Engineer: The target is a CopZ zinc binding domain-containing protein from Chloroflexota.

Target sequence: MGKQKTTHDCCSPVNSEMQTEQKLAQMDVQPTGDSCCSPAVNTVQSPQGLPVTTKAGLCPTCNTKGKKVDGATVKSMLSISLREVRDIDYFFCREADCDTVYFSADGIQTFLTGDIRERVFQKEPNADDVFVCYCFRHTPDSIRAEMIETGSSTVVKEINAGIKAGQCACDWRNPQGSCCLGNVGQVVKRIKSEVIFVEA

Starting antibody Fv: VH: EVQLVESGGGLVQPGGSLRLSCAASGFTFSDYGMVWVRQAPGKGLEWVAFIRINEGNKYYADTMKGRFTISRDNSKNTLYLQMNSLRAEDTAVYYCTRKDKPTMILSVWGQGTLVTVSS VL: DIQMTQSPSSLSASVGDRVTITCSASSSIFSLYWYQQKPGKSPKPWIYRASILESGVPSRFSGSGSGTDFTLTISSLQPEDFATYYCQHNSEDSITFGQGTKVEIK

Co-folded model of the target and the binder:
């Protein structure tokens, strides 16, 4: 009876569990209010002297709107020292031809693809071996293989089952810090059109 | 050595069509956004079209909308500009250029190819 | 989208002069680029992020500004600096050039 609500809650059960772990992760650092382990010089002055990003969270590299991400996502994804993380909001840049993955709200700091421990799905749209679902480790290649073998895809159903079982951790595992199902749906749609044209 | 080489320019009558090509070498073409920029004789630089590394993400200046089509063939390392319904004001040198990483500056430019639209 | 207006459209100056070119954006921007173009040549990348010189650009060039108002300055003009300079901005779905500033040596 509540199957539809479970689908809409794909990140809500994760958010409840992640909220607890997120609190514990932030308690790893000194209690300075809004930051963990942040160096003291995060806001002395901007060299540009301009709060341009207070309006829309625009990527300082490509000027595309970013999406706010939790500090837990940034800390989970970085392969470099967390001493580089400032006590400030961060945004995710989804633009494929831009190397910036995360940027600070003041636009002074960026983290590039080389600073991230995962290959970023949005940065490699032509790669079929990059995860589209990080929690359950699905790629365009694995989705295609199932469609060719069976004629259909079960990947959305399998991801939903994992979410219902409380196994998803998108804010820790996905560079975008949010649910993968939108991206997975787009990949499934693309691959269906590819398989249909080959058989025709 | 990173290179971009434009070709396909020439003289064409108003209302005609022309396809420009840009051959890329010395870098992984599929990893870069690619841009067409034009310059009319004695005039400034004018952006024409931009294609992201995903072939479906294409953008055009308003004055080219509906007449020009940017495309790329990653297997041939080639950028294209299909120009239809050409007008005298489309007379220009057309440059192929690449957005650099990580700065996004237009770092590498071809030599340009001249398109002349006259009767 | 964002309009980029350069001033002046042209200028003449002597070797050794300090030259300042301005670029104004119709609304606040974060990334501004400068290009140098000599007659008959393709444009060259010159300055990115408003103030950072490309490799090989002489130190007499500098860029500054933020928000809507940006400048390119040549502290002591040299004969090889005769060129047209363009500012440029990237947005999500467009690329915008200023109209250019032609610098002529007297």
């Amino acid at each position: 009876m509540g199957k539809q609500k479970t689908t809409h809650d794909c990140c809500s059960p994760v958010n409840s569990e992640m909220q607890t772990e997120q609190k514990l992760a932030q308690m790893d650092v000194q209690p300075t209010g809004d930051s963990c382990c942040s160096p003291a010089v995060n806001t002395v002055q901007s060299p540009q002297g301009l709060p341009v990003t207070t309006k829309a969270g625009l990527c300082p590299t490509c000027n595309t709107k970013g999406k706010k991400v939790d500090g837990a996502t940034v800390k989970s994804m970085l392969s470099i020292s967390l001493r580089e993380v400032r006590d400030i909001d961060y945004f995710f840049c989804r633009e494929a031809d831009c190397d910036t993955v995360y940027f600070s709200a003041d636009g002074i700091q960026t983290f590039l693809t080389g600073d991230i421990r995962e290959r970023v799905f949005q940065k490699e749209p032509n790669a079929d071996d990059v995860f589209v679902c990080y929690c359950f480790r699905h790629t365009p290649d694995s989705i295609r293989a199932e469609m060719i073998e069976t004629g259909s895809s079960t990947v959305v159903k399998e991801i939903n089952a994992g979410i219902k079982a409380g196994q998803c951790a998108c804010d820790w595992r996905n560079p975008q810090g949010s649910c993968c199902l939108g991206n997975v749906g787009q990949v499934v749609k693309r691959i269906k059109s590819e398989v249909i044209f080959v058989e025709a | 050595e990173v290179q971009l080489v434009e070709s396909g320019g020439g003289l064409v009558q108003p209302g005609g069509s022309l396809r420009l090509s840009c051959a890329a070498s010395g870098f992984t073409f599929s990893d870069y956004g690619m841009v067409w920029v034009r310059q009319a004789p004695g005039k400034g630089l004018e952006w024409v079209a931009f294609i992201r590394i995903n072939e479906g993400n294409k953008y055009y200046a308003d004055t080219m909308k509906g007449r020009f089509t940017i495309s790329r063939d990653n297997s041939k390392n080639t950028l294209y500009l299909q120009m239809n319904s050409l007008r005298a004001e489309d007379t220009a040198v057309y440059y192929c250029t690449r957005k650099d990483k990580p700065t996004m500056i237009l770092s590498v430019w071809g030599q340009g190819t001249l398109v002349t639209v006259s009767s | 989208d964002i309009q980029m207006t350069q001033s002046p459209s042209s200028l003449s100056a002597s070797v050794g002069d300090r030259v300042t070119i301005t670029c104004s954006a119709s609304s606040s921007i974060f990334s501004l680029y400068w290009y140098q173009q000599k007659p008959g040549k393709s444009p060259k990348p010159w300055i990115y992020r408003a103030s950072i010189l490309e490799s090989g650009v002489p130190s007499r060039f500098s860029g500054s500004g933020s928000g809507t108002d940006f400048t390119l300055t040549i502290s002591s003009l040299q004969p090889e600096d005769f060129a047209t300079y363009y500012c440029q901005h990237n947005s999500e779905d467009s690329i915008t050039f200023g109209q250019g500033t032609k610098v002529e040596i007297k």

The structures and binding effects discussed here are all computed, and none is measured.

Engineer: Numbering sequentially along each chain, heavy (HC) and light (LC), take LC F30→Y in CDR-L1. The phenylalanine rests against target V52, P60 and G107. Can this substitution be regarded as beneficial?

Analyst: No, it is predicted to be detrimental. The variant cannot be placed reliably on the target, so its contacts cannot say why. We keep the starting design as the baseline.

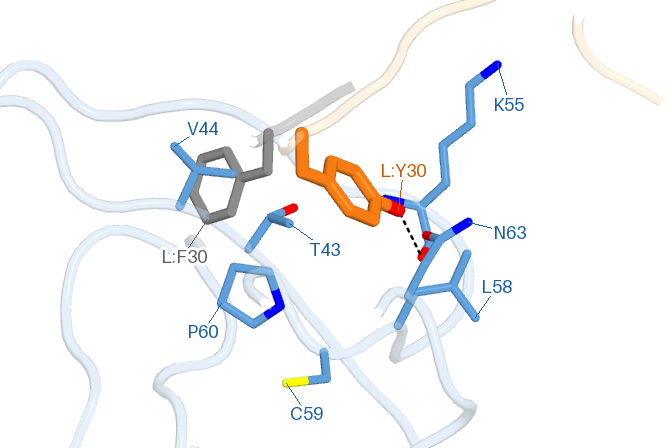
LC F30→Y near target K55, L58, P60 and N63, with the old side chain gray, the new one orange and target residues blue. Here and below, any dashes link polar atoms that lie close in one sampled model; the text goes by what most predictions agree on, which may be fewer bonds.

Engineer: LC S91 in CDR-L3 only grazes target C62 and N63. Does S91→A do anything to binding at all?

Analyst: Not really, it is predicted to be neutral. Alanine grazes the same residues, suggesting that the hydroxyl contributes little. Serine stays.

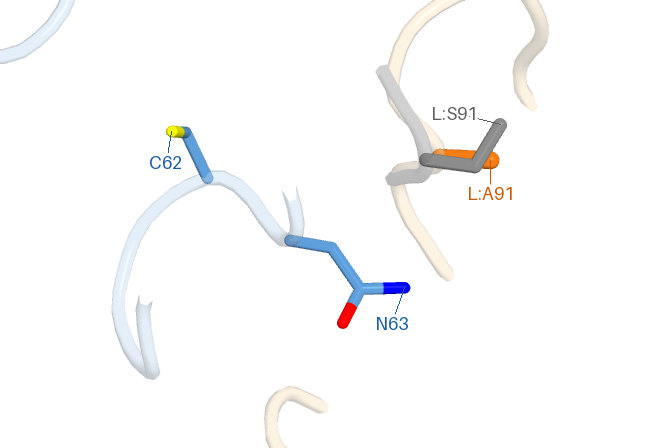
LC S91→A beside target C62 and N63.

Engineer: HC P102 in CDR-H3 lies against target D99 and L112. Is P102→S worth synthesizing if my goal is tighter binding?

Analyst: Yes, it is predicted to bind better and becomes the baseline. Serine itself only brushes target T61 and D99, but its neighbors engage more. HC K101 gains a hydrogen bond to the backbone of target A96 and a backbone-to-backbone one with D99, while HC M104 meets target C62. Removing proline's rigid ring probably lets the loop settle against the target.

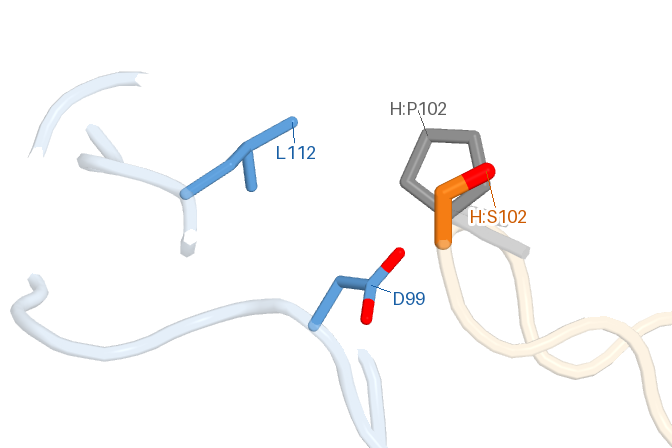
HC P102→S with target D99 and L112.

Engineer: On this baseline, LC F30 leans on target K55. Say whether F30→Y hurts or helps here.

Analyst: Neither, by the prediction. Tyrosine sits against target T54 and P60, while LC R49 loses a hydrogen bond to target T61. The same substitution hurt earlier, so its effect seems to depend on the rest of the binder. Phenylalanine stays.

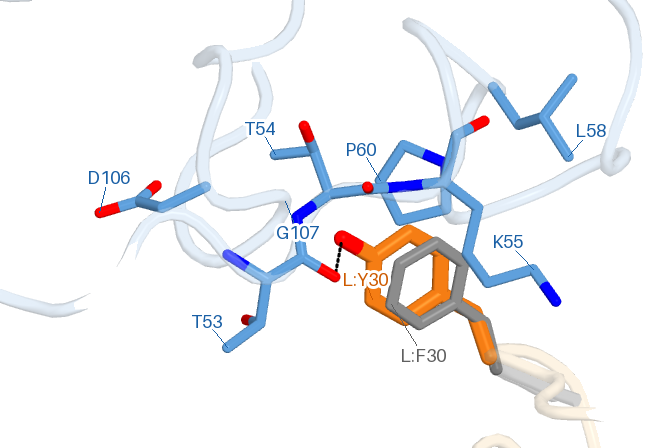
LC F30→Y among target T54, K55, P60 and G107.

Engineer: HC I53 in CDR-H2 contacts target A96 and P125, and LC S28 in CDR-L1 hydrogen-bonds through its backbone to target K55. Can HC I53→E with LC S28→W be regarded as beneficial?

Analyst: No, the pair is predicted to be severely detrimental and is dropped. No dependable bound arrangement emerges. Glutamate may be unwelcome at a nonpolar contact near target D97, or tryptophan may be too bulky, but neither is tested alone.

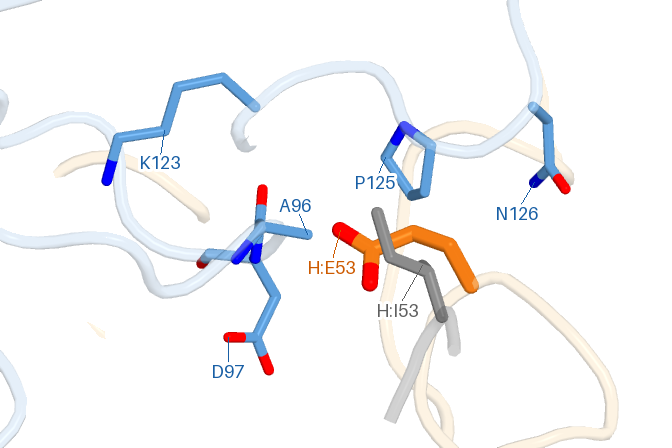
HC I53→E near target A96, D97, P125 and N126.

Engineer: HC K101 in CDR-H3 lies along target D99, pairs backbones with it and hydrogen-bonds to the backbone of target A96. Does K101→R do anything to binding?

Analyst: Yes, it is predicted to strengthen it, and arginine joins the baseline. It keeps those interactions, adds contact with target D97 and forms a salt bridge with D99. Both side chains are positive, so the longer reach and broad guanidinium group probably suit this acidic loop better.

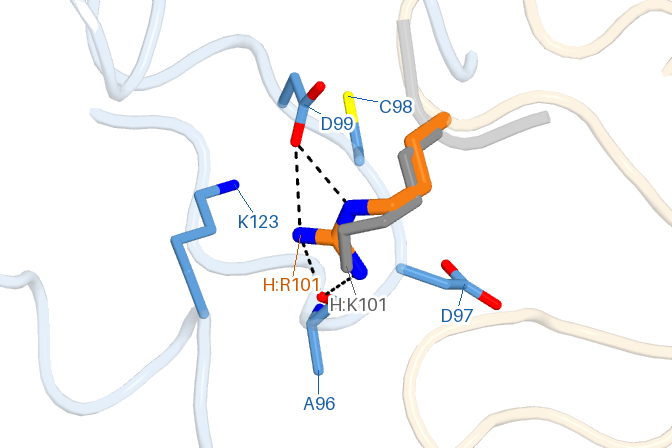
HC K101→R with target A96, D97, C98 and D99.

Engineer: HC D31 in CDR-H1 has only slight contact with target D97. Is D31→Y worth synthesizing?

Analyst: Probably not; predicted binding looks unchanged. Tyrosine lies against target E124 and hydrogen-bonds to it. Hydrogen bonds also appear from HC I53 to target D97 and from HC R101 to target K123. However, LC F30 loses target G107 and LC N90 loses its bond to target N63. The gains and losses may cancel, and aspartate stays.

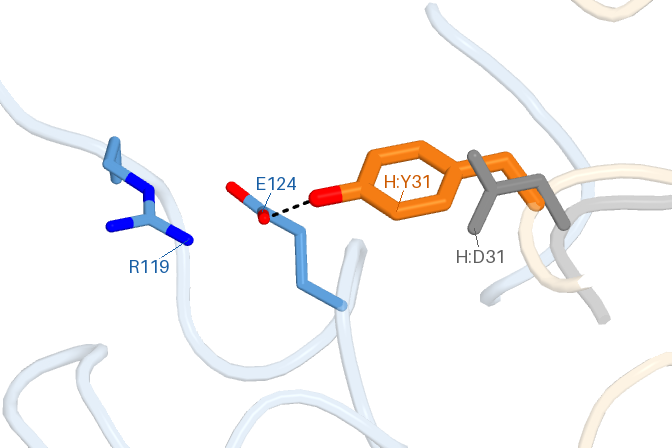
HC D31→Y with target R119 and E124.

Engineer: LC N90 in CDR-L3 hydrogen-bonds through its backbone to target N63. Say whether N90→S hurts or helps.

Analyst: Neither is predicted. Serine keeps the bond, as one might expect of a main-chain interaction. HC I53 and M104 gain interactions with target D97, while LC F30 loses target G107. The baseline is unchanged.

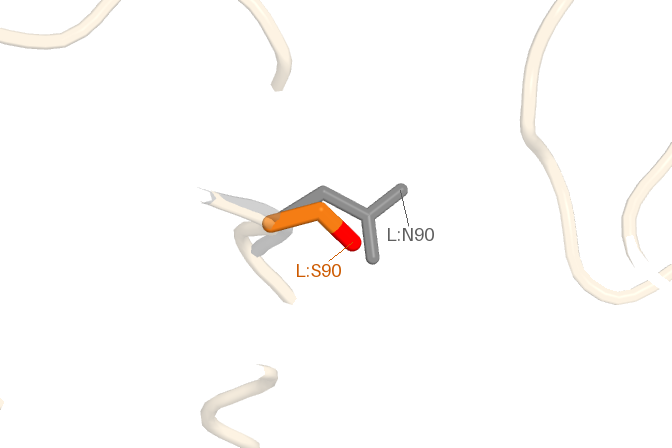
LC N90→S, with no target residue close enough to be drawn.

Engineer: HC F50 in CDR-H2 just reaches target D97. Can F50→Y be regarded as beneficial?

Analyst: No, it is predicted to be inconsequential. Tyrosine hydrogen-bonds to target D97, and HC I53 trades close contact with that residue for a backbone hydrogen bond. A new polar bond may only repay the cost of displacing water. We keep phenylalanine.

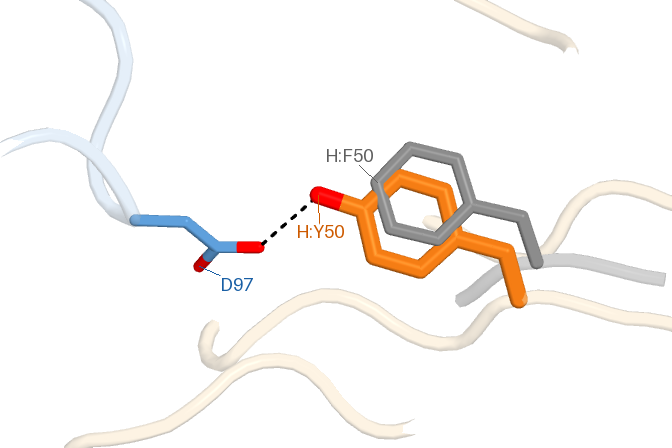
HC F50→Y beside target D97.

Engineer: HC G33 in CDR-H1 skims target D97, and LC I29 in CDR-L1 skims target P51. Does HC G33→D with LC I29→L do anything to binding?

Analyst: Yes, it is predicted to weaken it greatly, leaving no credible bound structure. Aspartate would add bulk and negative charge beside target D97, which is a plausible cause, but leucine could also disturb its own loop. Neither is kept.

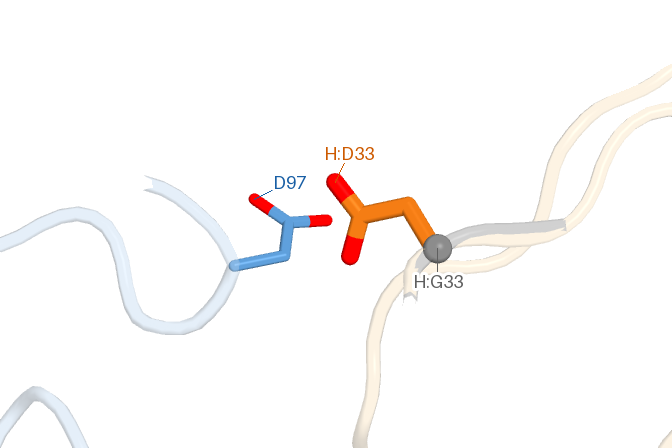
HC G33→D beside target D97, with the variant laid onto the earlier design's pose.

Engineer: HC S30 in CDR-H1 makes a backbone hydrogen bond to target N126. Is S30→G worth synthesizing?

Analyst: Probably not, since binding is expected to stay about the same. Glycine loses the bond and keeps only a faint contact, so this interaction seems dispensable. Serine remains in the baseline.

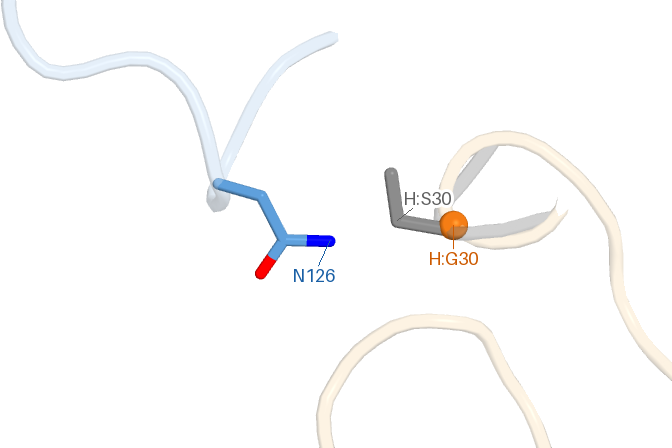
HC S30→G near target N126.

Engineer: HC M104 in CDR-H3 sits against target T61, C62 and C98, and the LC N90 backbone bonds to target N63. Say whether HC M104→G with LC N90→S hurts or helps.

Analyst: The pair is predicted to help, and both enter the baseline. Glycine only grazes target T61, but HC S102 gains a backbone hydrogen bond to it, and LC S90 keeps the bond to target N63. Since N90→S alone was neutral on the same baseline, M104→G is the likelier source, though the two may cooperate. Less bulk or more flexibility may let the loop's backbone approach the target.

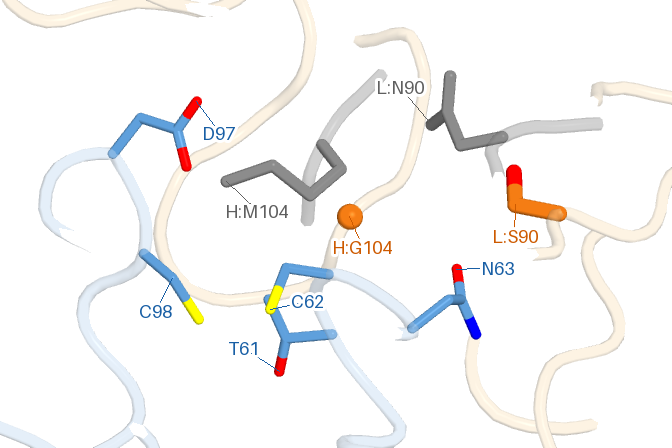
HC M104→G and LC N90→S with target T61, C62, N63, D97 and C98.

Engineer: LC S91 now brushes only target N63. Can S91→T be regarded as beneficial?

Analyst: No, the predicted effect is inconsequential. Threonine lightly touches target C62 and N63. As with alanine, a small residue seems to be tolerated here without adding much. Serine stays.

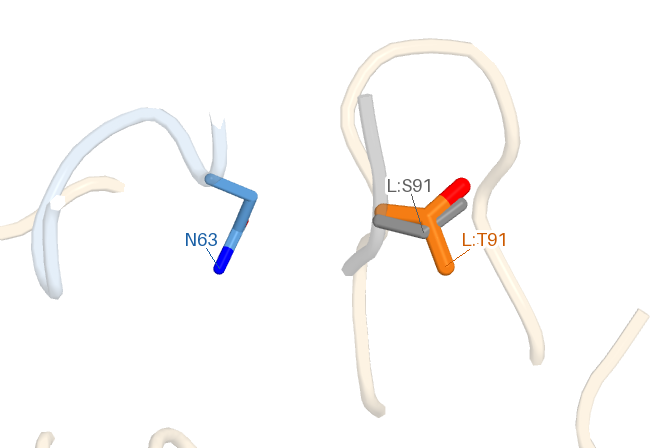
LC S91→T beside target N63.

Engineer: LC E92 in CDR-L3 rests against target T64. Does E92→S do anything to binding?

Analyst: Yes, it is predicted to weaken it, so glutamate stays. Serine still meets target T64, and LC R49 even gains contact with target P60, so the contacts do not explain the loss. Charge may matter: target K65 is nearby, and glutamate formed a salt bridge with target R94 in the starting model.

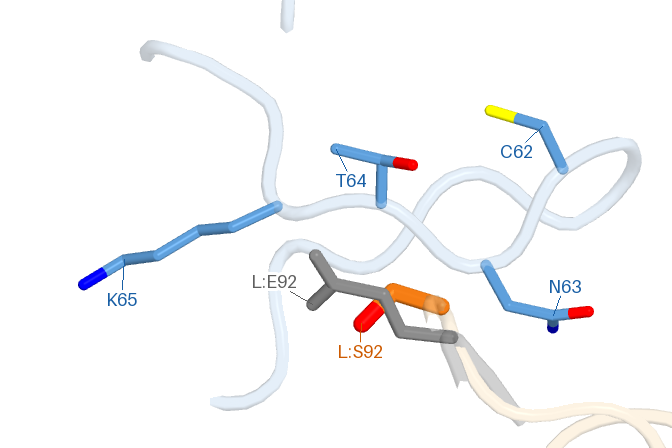
LC E92→S with target C62, N63, T64 and K65.

Engineer: LC S31 in CDR-L1 hydrogen-bonds to target N63 and to the backbone of target P60. Is S31→G worth synthesizing?

Analyst: Probably not; modelled binding looks unchanged. Glycine gives up those bonds and just skims target P60, which suggests they add little net stability. We keep serine.

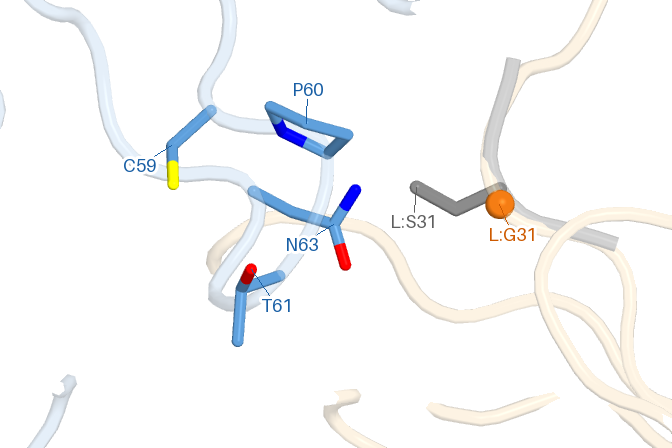
LC S31→G near target C59, P60, T61 and N63.

Engineer: HC D100 in CDR-H3 is in marginal contact with target T61. Say whether D100→N hurts or helps.

Analyst: Neither, according to the prediction. Asparagine has the same marginal contact, so this charge seems to matter little to the target. Aspartate stays.

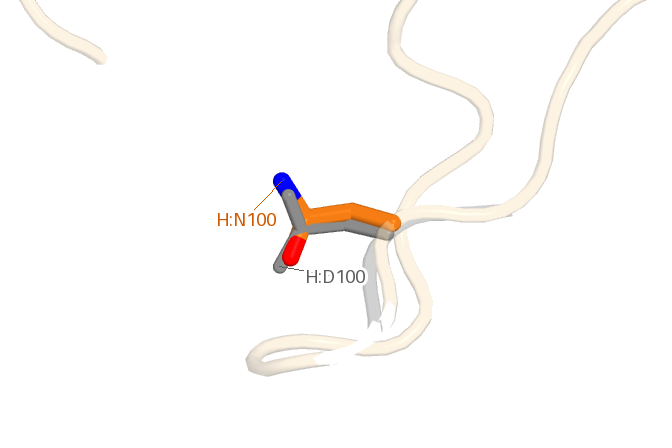
HC D100→N, with no target residue near enough to be drawn.

Engineer: LC F30 now lies against target T54, D106 and G107, and LC E92 against target T64. Can LC F30→G with LC E92→Q be regarded as beneficial?

Analyst: No, the pair is predicted to be strongly detrimental and is dropped. Glycine only brushes target L58 and N63, while glutamine still meets T64. LC S31, Y33 and H89 gain interactions with target P60, T61 and N63 respectively, and HC I53 loses contact with target D97. Losing the aromatic ring is a plausible cost, but so is losing the charge, given E92→S. Their shares cannot be separated.

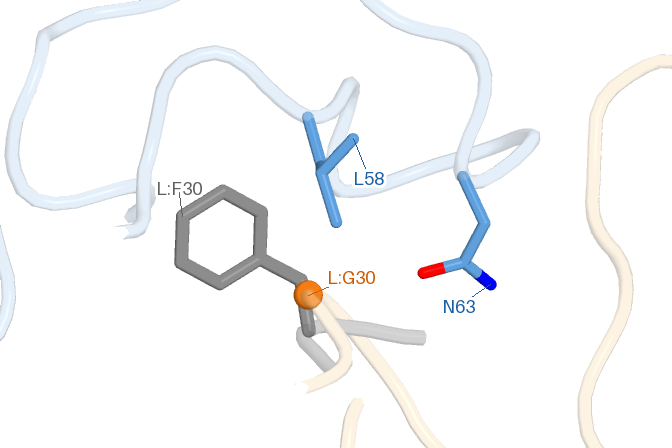
LC F30→G near target L58 and N63, with the old binder laid onto the new pose.

Engineer: Which design is best overall?

Analyst: The one carrying HC K101→R, P102→S and M104→G with LC N90→S. It is predicted to bind far better than the start, with moderate confidence in the modelled interface.

Final sequence: VH: EVQLVESGGGLVQPGGSLRLSCAASGFTFSDYGMVWVRQAPGKGLEWVAFIRINEGNKYYADTMKGRFTISRDNSKNTLYLQMNSLRAEDTAVYYCTRKDRSTGILSVWGQGTLVTVSS VL: DIQMTQSPSSLSASVGDRVTITCSASSSIFSLYWYQQKPGKSPKPWIYRASILESGVPSRFSGSGSGTDFTLTISSLQPEDFATYYCQHSSEDSITFGQGTKVEIK

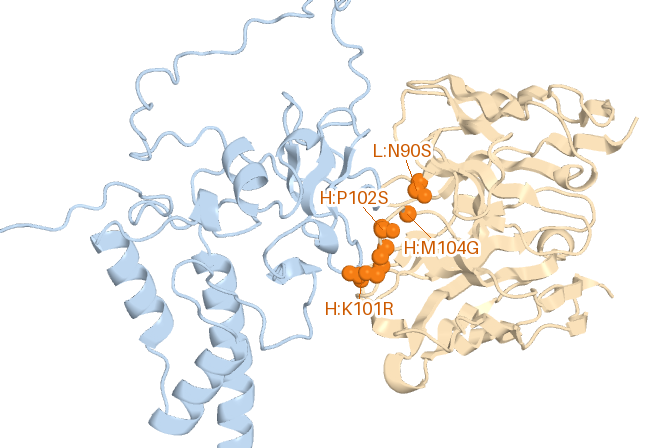
The final complex, with the target pale blue, the binder pale orange and side chains that differ from the start as orange spheres.

Engineer: What does this target want from a binder?

Analyst: The predictions favor positive charge against the target's acidic loop, with HC R52 bridging to target E95 and D97 and HC R101 to target D99. HC I53 supplies a nonpolar side chain against target A96. In CDR-H3 they favor serine over proline at HC 102 and, alongside LC S90, glycine at HC 104, apparently so the backbone can bond to target A96, D99 and T61.

On the light chain, they favor keeping the aromatic F30 against target T54, D106 and G107, and the acidic E92 by target T64. LC S31 and S90 bond to target N63, but both positions tolerate some change, as does LC 91. Extra hydrogen bonds from tyrosines at HC 31 or 50 bring no predicted gain.

The predictions argue against shortening LC E92 to serine. They also caution against acidic residues at HC 33 or 53 near target D97, and against stripping the ring from LC 30, although the evidence for these comes only from paired substitutions.